# Nanobody substitutions against a putative quinol monooxygenase

The target was a putative quinol monooxygenase from Stackebrandtia.

Target sequence: MVHVTVRARRDRRDEAIAALRRMQESTRRFDAGCLGYAFSVDLDDDCVFRCVETWRDIAALRAHLHADHMREPDAVLEETTTGPAAITVFDATAIDDWRAAVAADLSPIGRAPIPGTVWCRP

Starting nanobody, numbered sequentially along the chain: QVQLQESGGGLVQAGGSLRLSCAASGRTDSIYILGWFRQAPGTEREFVAAILTLLLDTYYADSVKGRFTISIDKAKNTVYLQMNSLKPEDTAVYYCAASNSPRDLDKYNYWGQGTQVTVSS

Folding the sequences together gives this model.
């Protein structure tokens, strides 16, 4: 799972959005193993955009990171944003039956019970 | 906004080993490529090695493959270049470089001052 945050320059916002739309469309079309890729605008700051990316495996994410279709949108975003993208990669597994998992005495690490501890670490 | 400080250069005999270090400071949370370049007198600066910080992919110039190893300690914001089986043609000033790009190995935003490596016959 990948989290991306970008901030558009106020005076270049429409150009940044256009580049983000091209990036989203080409990723969905050309990156095999993309399970989810969508930009959203922040409710409090309409120059802030976030993407939550879901990939089948690390090989799929690696192929995306090197994909030629990312070059043009990246070049536009470099000129139309206030700084570099904030990118964080997570090794995460969805819990399909989370109500059952929360009701059971589950540890996300080592199967030992963890009273009052953190379920996940970044 | 990012500062790079190389260390570990010096004089070594051919066949010897040397480890270079580069400490990054400042706004390092958006550094996605760390690399090493070198320049000998009268030549253009050439790529040596790079590491992508997100997935730790490594890249090497053909002239150093199998002899040099790039690695990173993310906790210390430090990149290393382990240089083994050194040859006189490895003699150069070695530069640390950093990029805000997550993928473009041809683009580096920040450069260190360089450290001299001299390999004697």
């Amino acid at each position: 799972m990948v989290h991306v945050t970008v901030r558009a320059r106020r005076d270049r916002r429409d150009e940044a959005i256009a580049a983000l739309r091209r990036m989203q469309e080409s990723t969905r079309r050309f990156d095999a193993g993309c399970l989810g890729y969508a930009f959203s605008v922040d409710l409090d700051d309409d120059c802030v955009f976030r993407c939550v990316e879901t990939w089948r495996d690390i090989a799929a994410l690696r192929a995306h990171l090197h994909a030629d279709h990312m070059r043009e949108p990246d070049a536009v975003l470099e000129e139309t944003t206030t700084g570099p993208a904030a990118i964080t990669v997570f090794d995460a597994t969805a819990i399909d039956d989370w109500r059952a998992a929360v009701a059971a005495d589950l540890s996300p690490i080592g199967r030992a019970p963890i009273p009052g501890t953190v379920w996940c670490r970044p | 906004q990012v500062q790079l400080q190389e260390s570990g250069g010096g004089l070594v005999q051919a066949g010897g080993s040397l480890r270079l270090s580069c400490a990054a400071s400042g706004r390092t949370d958006s550094i996605y490529i760390l690399g090493w370049f070198r320049q000998a007198p009268g030549t253009e600066r050439e790529f040596v090695a790079a590491i992508l910080t997100l997935l730790l992919d490594t890249y090497y110039a053909d002239s150093v493959k199998g002899r040099f190893t790039i690695s990173i300690d993310k906790a210390k914001n430090t990149v290393y270049l382990q240089m083994n089986s050194l040859k006189p043609e490895d003699t150069a000033v070695y530069y640390c470089a950093a990029s805000n790009s997550p993928r473009d190995l041809d683009k580096y935003n920040y450069w260190g001052q360089g450290t001299q490596v001299t390999v004697s016959s």

All structures and outcomes here came from computational prediction, not measurement, and real binding may differ.

## Candidate 1: L54R

The binder's Leu54, in CDR2, lay against the target's strand residues Ile87 and Val89. Here L54R sharply lowered predicted binding relative to the starting design, which remained the incumbent. No reliable bound arrangement emerged. Arginine probably suited this hydrophobic surface poorly, since burying a charge without a partner is costly.

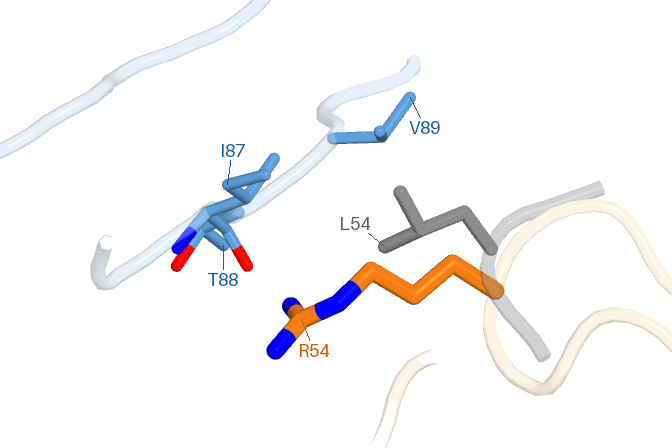
L54R overlaid on the earlier pose near target Ile87, Thr88 and Val89, with the old side chain gray, the new one orange and target residues blue. The close-ups each come from a single predicted structure, whose polar contacts are dashed; the description keeps to bonds found in a majority of the models.

## Candidate 2: L54V

The same leucine, resting on target Ile87 and Val89, became valine. When assessed, the candidate was predicted to underperform the incumbent by a wide margin and was dropped. Its placement on the target was uncertain. Hydrophobicity alone was evidently insufficient: valine is shorter and branches closer to the backbone, so it may have failed to fill the same space.

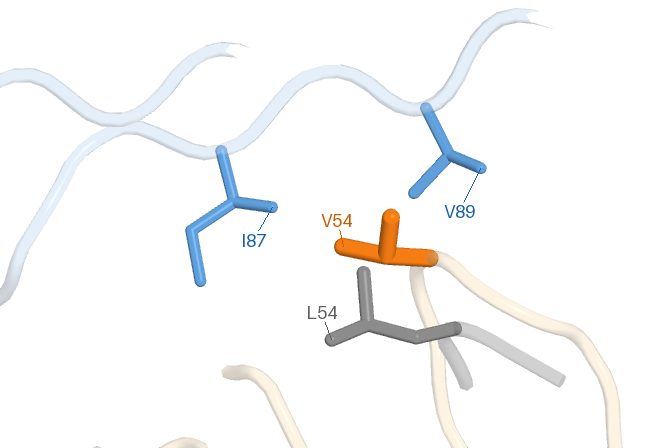
L54V with target Ile87 and Val89.

## Candidate 3: N100W

The binder's Asn100, in CDR3, touched Pro84 in a target loop. When N100W was put into the binder, predicted affinity rose, and this candidate became the incumbent. Trp100 touched the same proline, so no new partner explained the gain. Aromatic rings stack well on proline, and the broad indole may have covered it better.

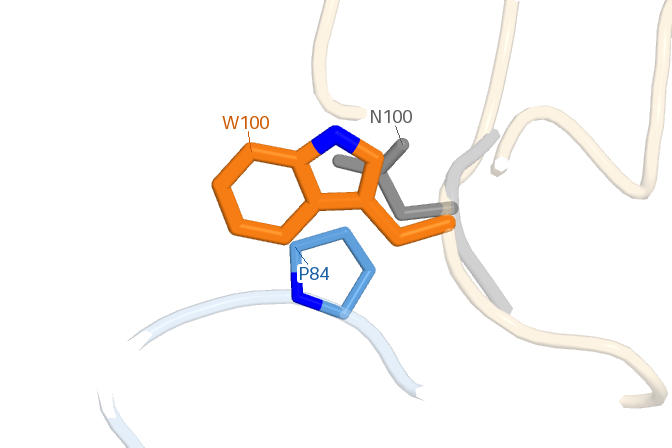
N100W with target Pro84.

## Candidate 4: K107R

The binder's Lys107, in CDR3, lay against Glu78 on a target helix and formed a salt bridge with it. Placed in the incumbent, K107R seemed inconsequential for predicted binding and was not kept. Arg107 preserved both interactions, while binder Leu54 lost touch with target Val89. Either positive side chain could apparently serve the glutamate.

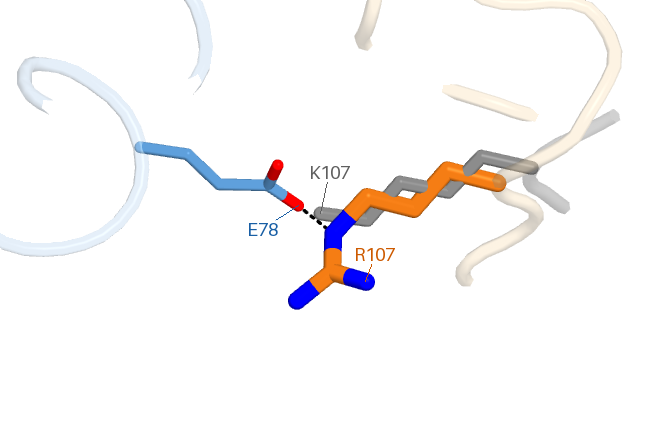
K107R with target Glu78.

## Candidate 5: R103Y and N109K

Both substitutions fell in CDR3. The binder's Arg103 lay against target Leu65 and Met70, hydrogen-bonded to the Leu65 backbone and formed a salt bridge with target Asp74. Binder Asn109 had no consistent partner. Predicted binding after the pair was essentially unchanged, and the incumbent stayed.

Tyr103 rested on target Leu65, Met70 and Asp74 without arginine's polar bonds, and Lys109 only grazed target Glu78. Binder Ser101 gained a hydrogen bond to Asp74, while binder Trp100 and Pro102 reached target Gly83 and Leu65, respectively. Binder Asp57 lost a hydrogen bond to target His66. Gains and losses may have cancelled, but the two substitutions could not be judged separately.

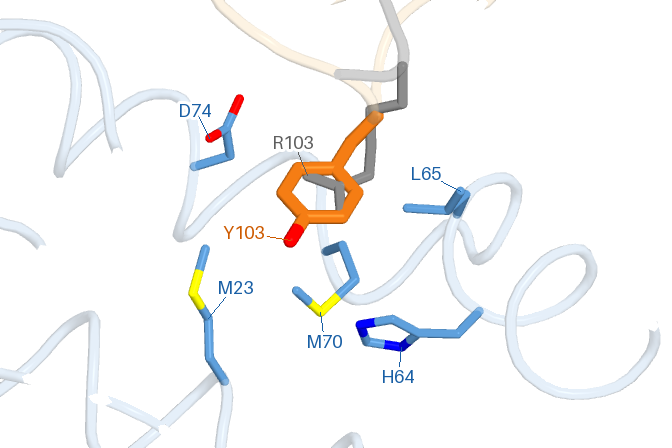
R103Y with target Met23, His64, Leu65, Met70 and Asp74.

## Candidate 6: S30G

The binder's Ser30, in CDR1, sat against target Pro84. Here S30G kept predicted binding steady and was not adopted. Gly30 only brushed target Pro84 and Ala85, suggesting that the serine side chain had contributed little.

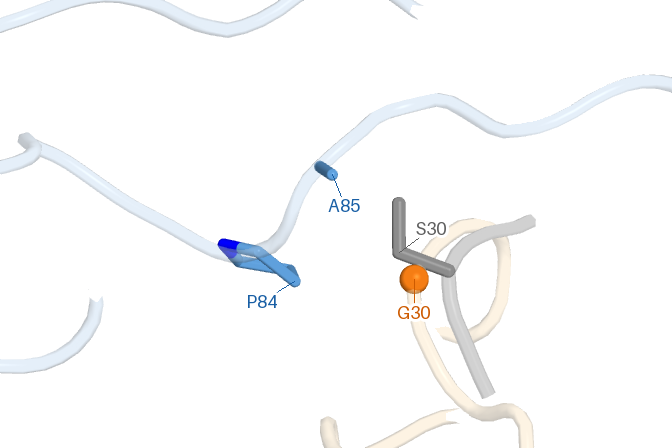
S30G with target Pro84 and Ala85.

## Candidate 7: D57H and W100I

The binder's Asp57, in CDR2, lay against target Arg62, formed a salt bridge with it and hydrogen-bonded to target His66. Binder Trp100 covered target Pro84. On assessment, the candidate carrying D57H and W100I was predicted to fall far short of the incumbent and was discarded. It had no dependable binding position. Histidine removed the negative charge facing Arg62, and isoleucine removed the ring from Pro84. Either change, or both, could have been responsible.

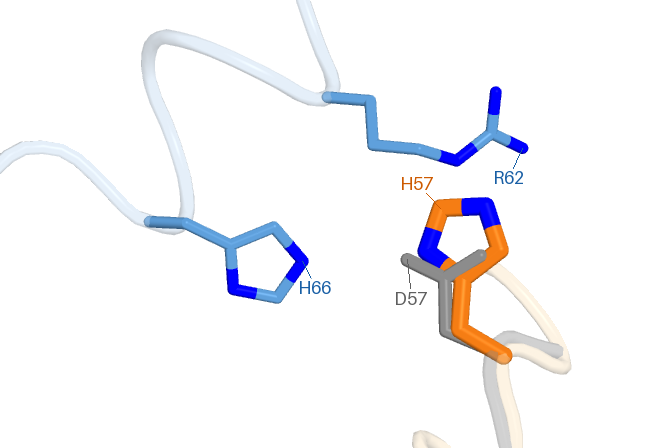
D57H overlaid on the earlier pose near target Arg62 and His66.

## Candidate 8: R103H

The binder's Arg103 still touched target Leu65 and Met70, bonding to the Leu65 backbone and pairing with target Asp74. When R103H was put into the binder, predicted affinity fell steeply, so arginine stayed.

His103 touched the same residues and hydrogen-bonded to Asp74, but lacked the salt bridge and backbone bond. Binder Asp106 gained a salt bridge to target Arg71, and binder Leu54 lost contact with target Val89. These changes did not fully explain so large a drop, because tyrosine had surrendered the same bonds in candidate 5. Perhaps the smaller, more polar histidine ring covered the hydrophobic patch less well.

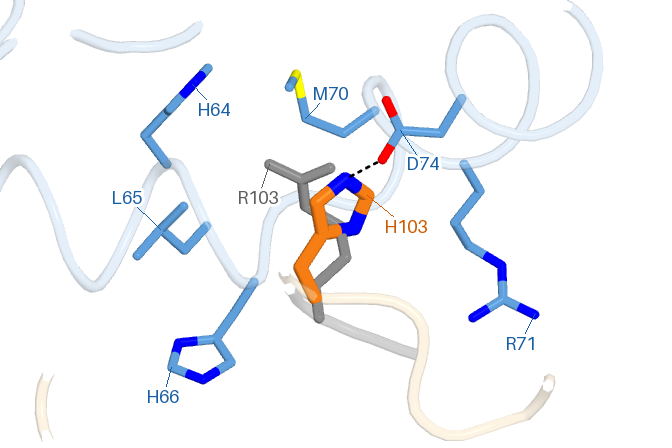
R103H with target His64, Leu65, His66, Met70, Arg71 and Asp74.

## Candidate 9: R103Y and K107R

This candidate replaced binder Arg103, which engaged target Leu65, Met70 and Asp74, together with binder Lys107, the partner of target Glu78. In the incumbent, the pair appeared favorable to predicted binding, and both substitutions were carried forward.

Tyr103 lay on Leu65, Met70 and Asp74, while Arg107 formed salt bridges with both Asp74 and Glu78 and touched target Ala75. The gains at binder Trp100, Ser101 and Pro102 seen in candidate 5 recurred, as did the loss of binder Asp57's hydrogen bond. K107R alone had made no clear difference, so the substitutions plausibly cooperated: tyrosine covered the hydrophobic patch, and Arg107 took over the charge pairing with Asp74.

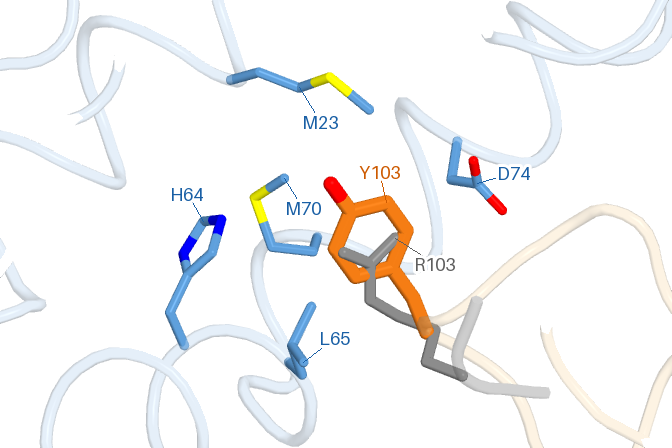
R103Y with target Met23, His64, Leu65, Met70 and Asp74.

## Candidate 10: L55F and Y103H

The binder's Leu55, in CDR2, nestled among the target's helical residues Ile58, Leu61, Arg62 and Leu65. Binder Tyr103 rested on target Leu65, Met70 and Asp74. Predicted binding after L55F and Y103H was greatly reduced, and neither was kept. The model could not place this binder convincingly. Phenylalanine may have crowded the helix, but histidine at 103 had already fared badly alone, so the effect of L55F remained unknown.

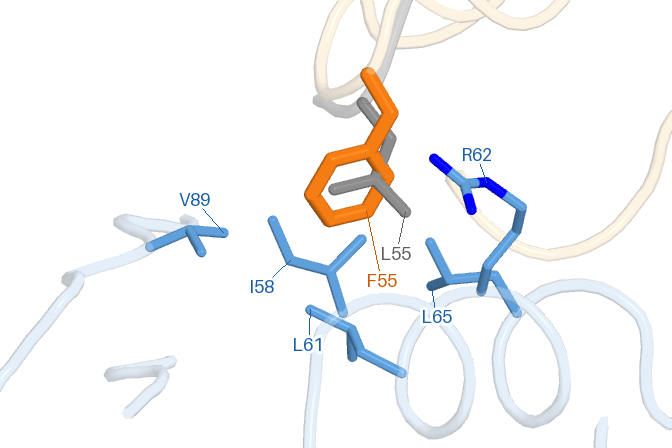
L55F with target Ile58, Leu61, Arg62, Leu65 and Val89.

## Candidate 11: L54Y

In the incumbent, binder Leu54 lay against target Ile87. Here L54Y lowered predicted binding severely and was rejected. No trustworthy complex resulted. Together with the arginine and valine results, this suggested a site sensitive to both shape and chemistry, where tyrosine was probably too bulky.

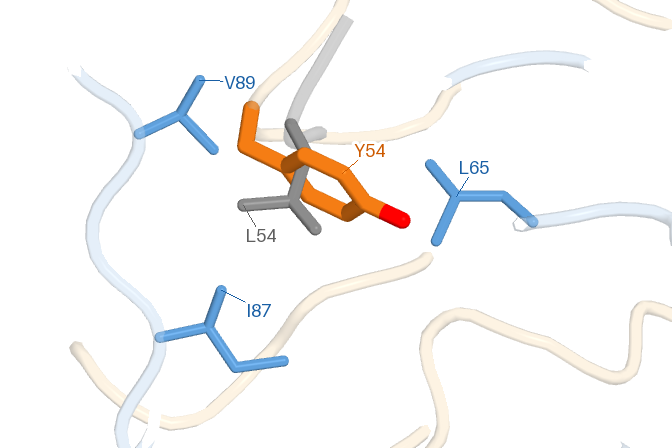
L54Y with target Leu65, Ile87 and Val89.

## Candidate 12: Y32W and W100N

The binder's Tyr32, in CDR1, touched target Ala85 and Ile87 and hydrogen-bonded to their backbone. Binder Trp100 now spanned target Glu78, Gly83 and Pro84. Assessed with Y32W and W100N, the binder was predicted to perform far below the incumbent, which was retained. Its bound orientation was unresolved. Tryptophan at 32 lacked tyrosine's hydroxyl, a likely means of bonding to that backbone, while W100N reversed an earlier gain. Their shares of the loss could not be separated.

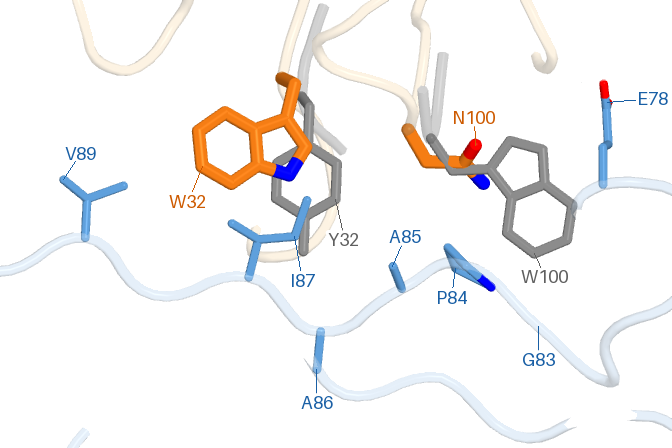
Y32W and W100N with target Glu78, Gly83, Pro84, Ala85, Ala86, Ile87 and Val89.

## Candidate 13: D57Y and S101G

The binder's Asp57 touched target Arg62 and formed a salt bridge with it, and binder Ser101, in CDR3, hydrogen-bonded to target Asp74. When D57Y and S101G were introduced, predicted affinity fell heavily, and the incumbent stood. No credible binding mode was found. Tyrosine could not supply the negative charge, and glycine both removed a hydroxyl and may have loosened the loop. Either could have mattered.

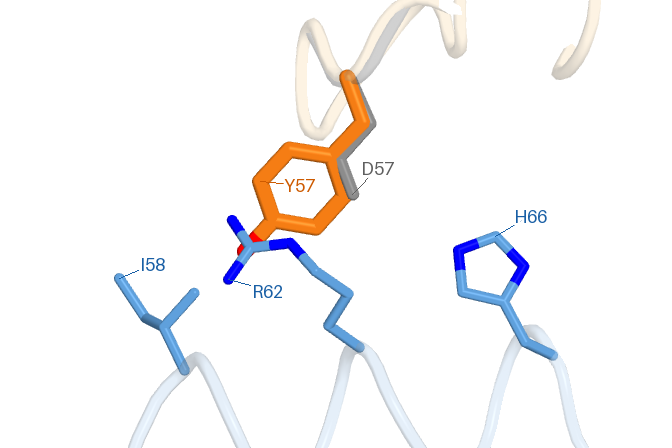
D57Y overlaid on the earlier pose near target Ile58, Arg62 and His66.

## Candidate 14: L55R and N109Q

The binder's Leu55 sat among target Ile58, Leu61, Arg62 and Leu65, and binder Asn109 now hydrogen-bonded to target Glu78. Placed in the incumbent, L55R and N109Q seemed strongly unfavorable to predicted binding and were set aside. The binder's position was again doubtful. A positive charge in a largely hydrophobic site beside Arg62 was a plausible cause, although the longer glutamine might also have disturbed the bond to Glu78.

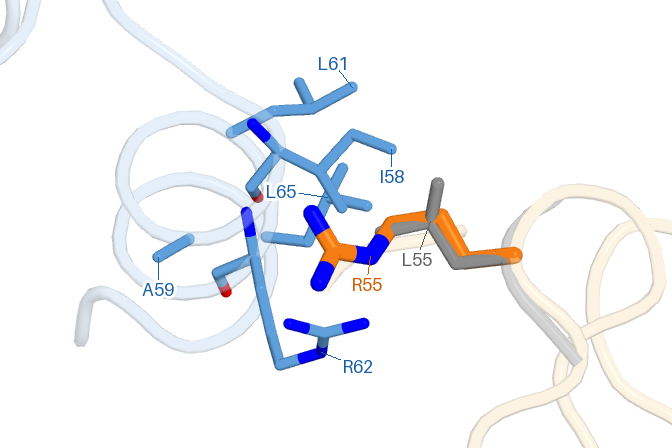
L55R overlaid on the earlier pose near target Ile58, Ala59, Leu61, Arg62 and Leu65.

## Candidate 15: S30G and L52Q

The binder's Ser30 touched target Pro84, and binder Leu52, in CDR2, rested on target Leu65. Predicted binding after S30G and L52Q was improved, and this candidate became the incumbent.

Gly30 merely skimmed target Pro84 and Ala85, and Gln52 hardly reached Leu65, so the contacts did not explain the gain. The earlier neutral result for S30G hinted at a role for L52Q, but it came from a different incumbent, and L52Q was never tested alone.

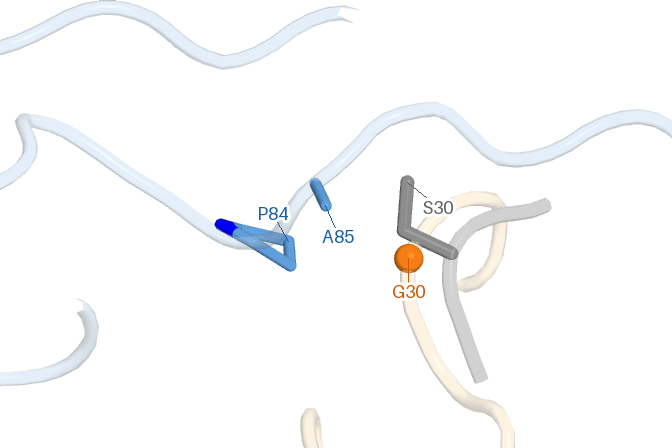
S30G with target Pro84 and Ala85.

## Candidate 16: D29S

The binder's Asp29, in CDR1, had no lasting contact with the target. Here D29S left predicted binding about level and was not retained. Ser29 likewise found no partner, consistent with a position outside the interface.

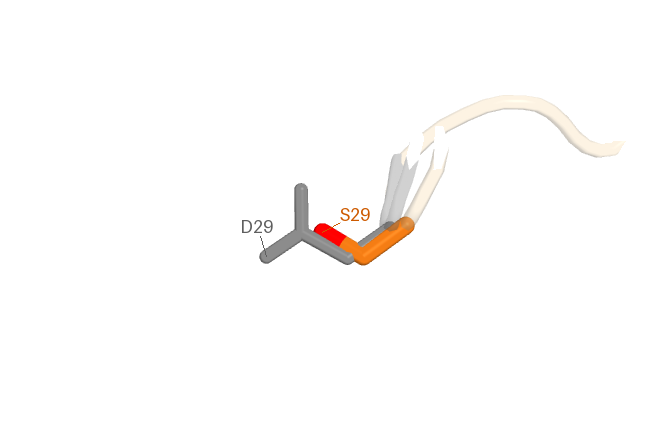
D29S, with no target residue near enough to be drawn.

## The resulting design and what the target favored

The best design was candidate 15, carrying S30G, L52Q, N100W, R103Y and K107R. It was predicted to bind far better than the starting nanobody, with a confidently modelled interface.

Final sequence: QVQLQESGGGLVQAGGSLRLSCAASGRTDGIYILGWFRQAPGTEREFVAAIQTLLLDTYYADSVKGRFTISIDKAKNTVYLQMNSLKPEDTAVYYCAASWSPYDLDRYNYWGQGTQVTVSS

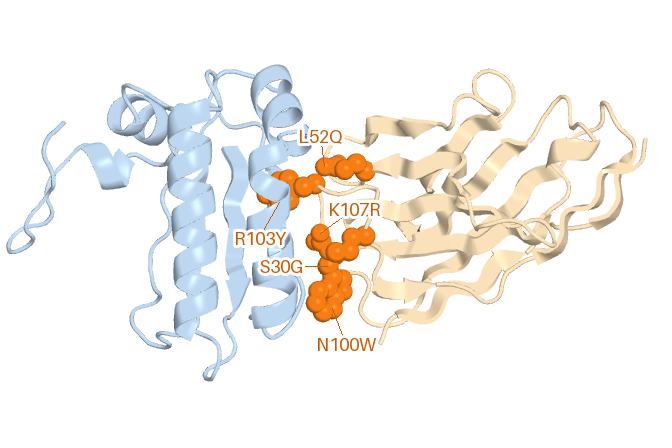
The whole final complex, with the target pale blue, the binder pale orange and side chains that differ from the start shown as orange spheres.

The predictions favored well-fitted hydrophobic side chains on the target's strand and adjoining helix. Binder Leu54 lay on target Ile87 and Val89, and binder Leu55 on target Leu61, Arg62 and Leu65. Binder Tyr32 bonded to the backbone of target Ala85 and Ile87, and binder Pro102 also touched Ile87. Large aromatics were favored in CDR3, with Trp100 over target Glu78, Gly83 and Pro84, and Tyr103, when accompanied by Arg107, over target Leu65, Met70 and Asp74.

Complementary charges completed the modelled interface. Binder Arg107 paired with target Asp74 and Glu78, binder Asp57 with target Arg62, and binder Asp104 and Asp106 with target Arg71. Binder Tyr59, Ser101 and Asn109 supplied hydrogen bonds to target His66, Asp74 and Glu78, respectively. Binder positions 29 and 30 appeared tolerant of the substitutions tried.

The predictions argued most clearly against arginine, valine or tyrosine at binder position 54 and histidine at 103. They also discouraged replacing binder Tyr32, Leu55, Asp57, Ser101 or Asn109, though that evidence came only from paired substitutions.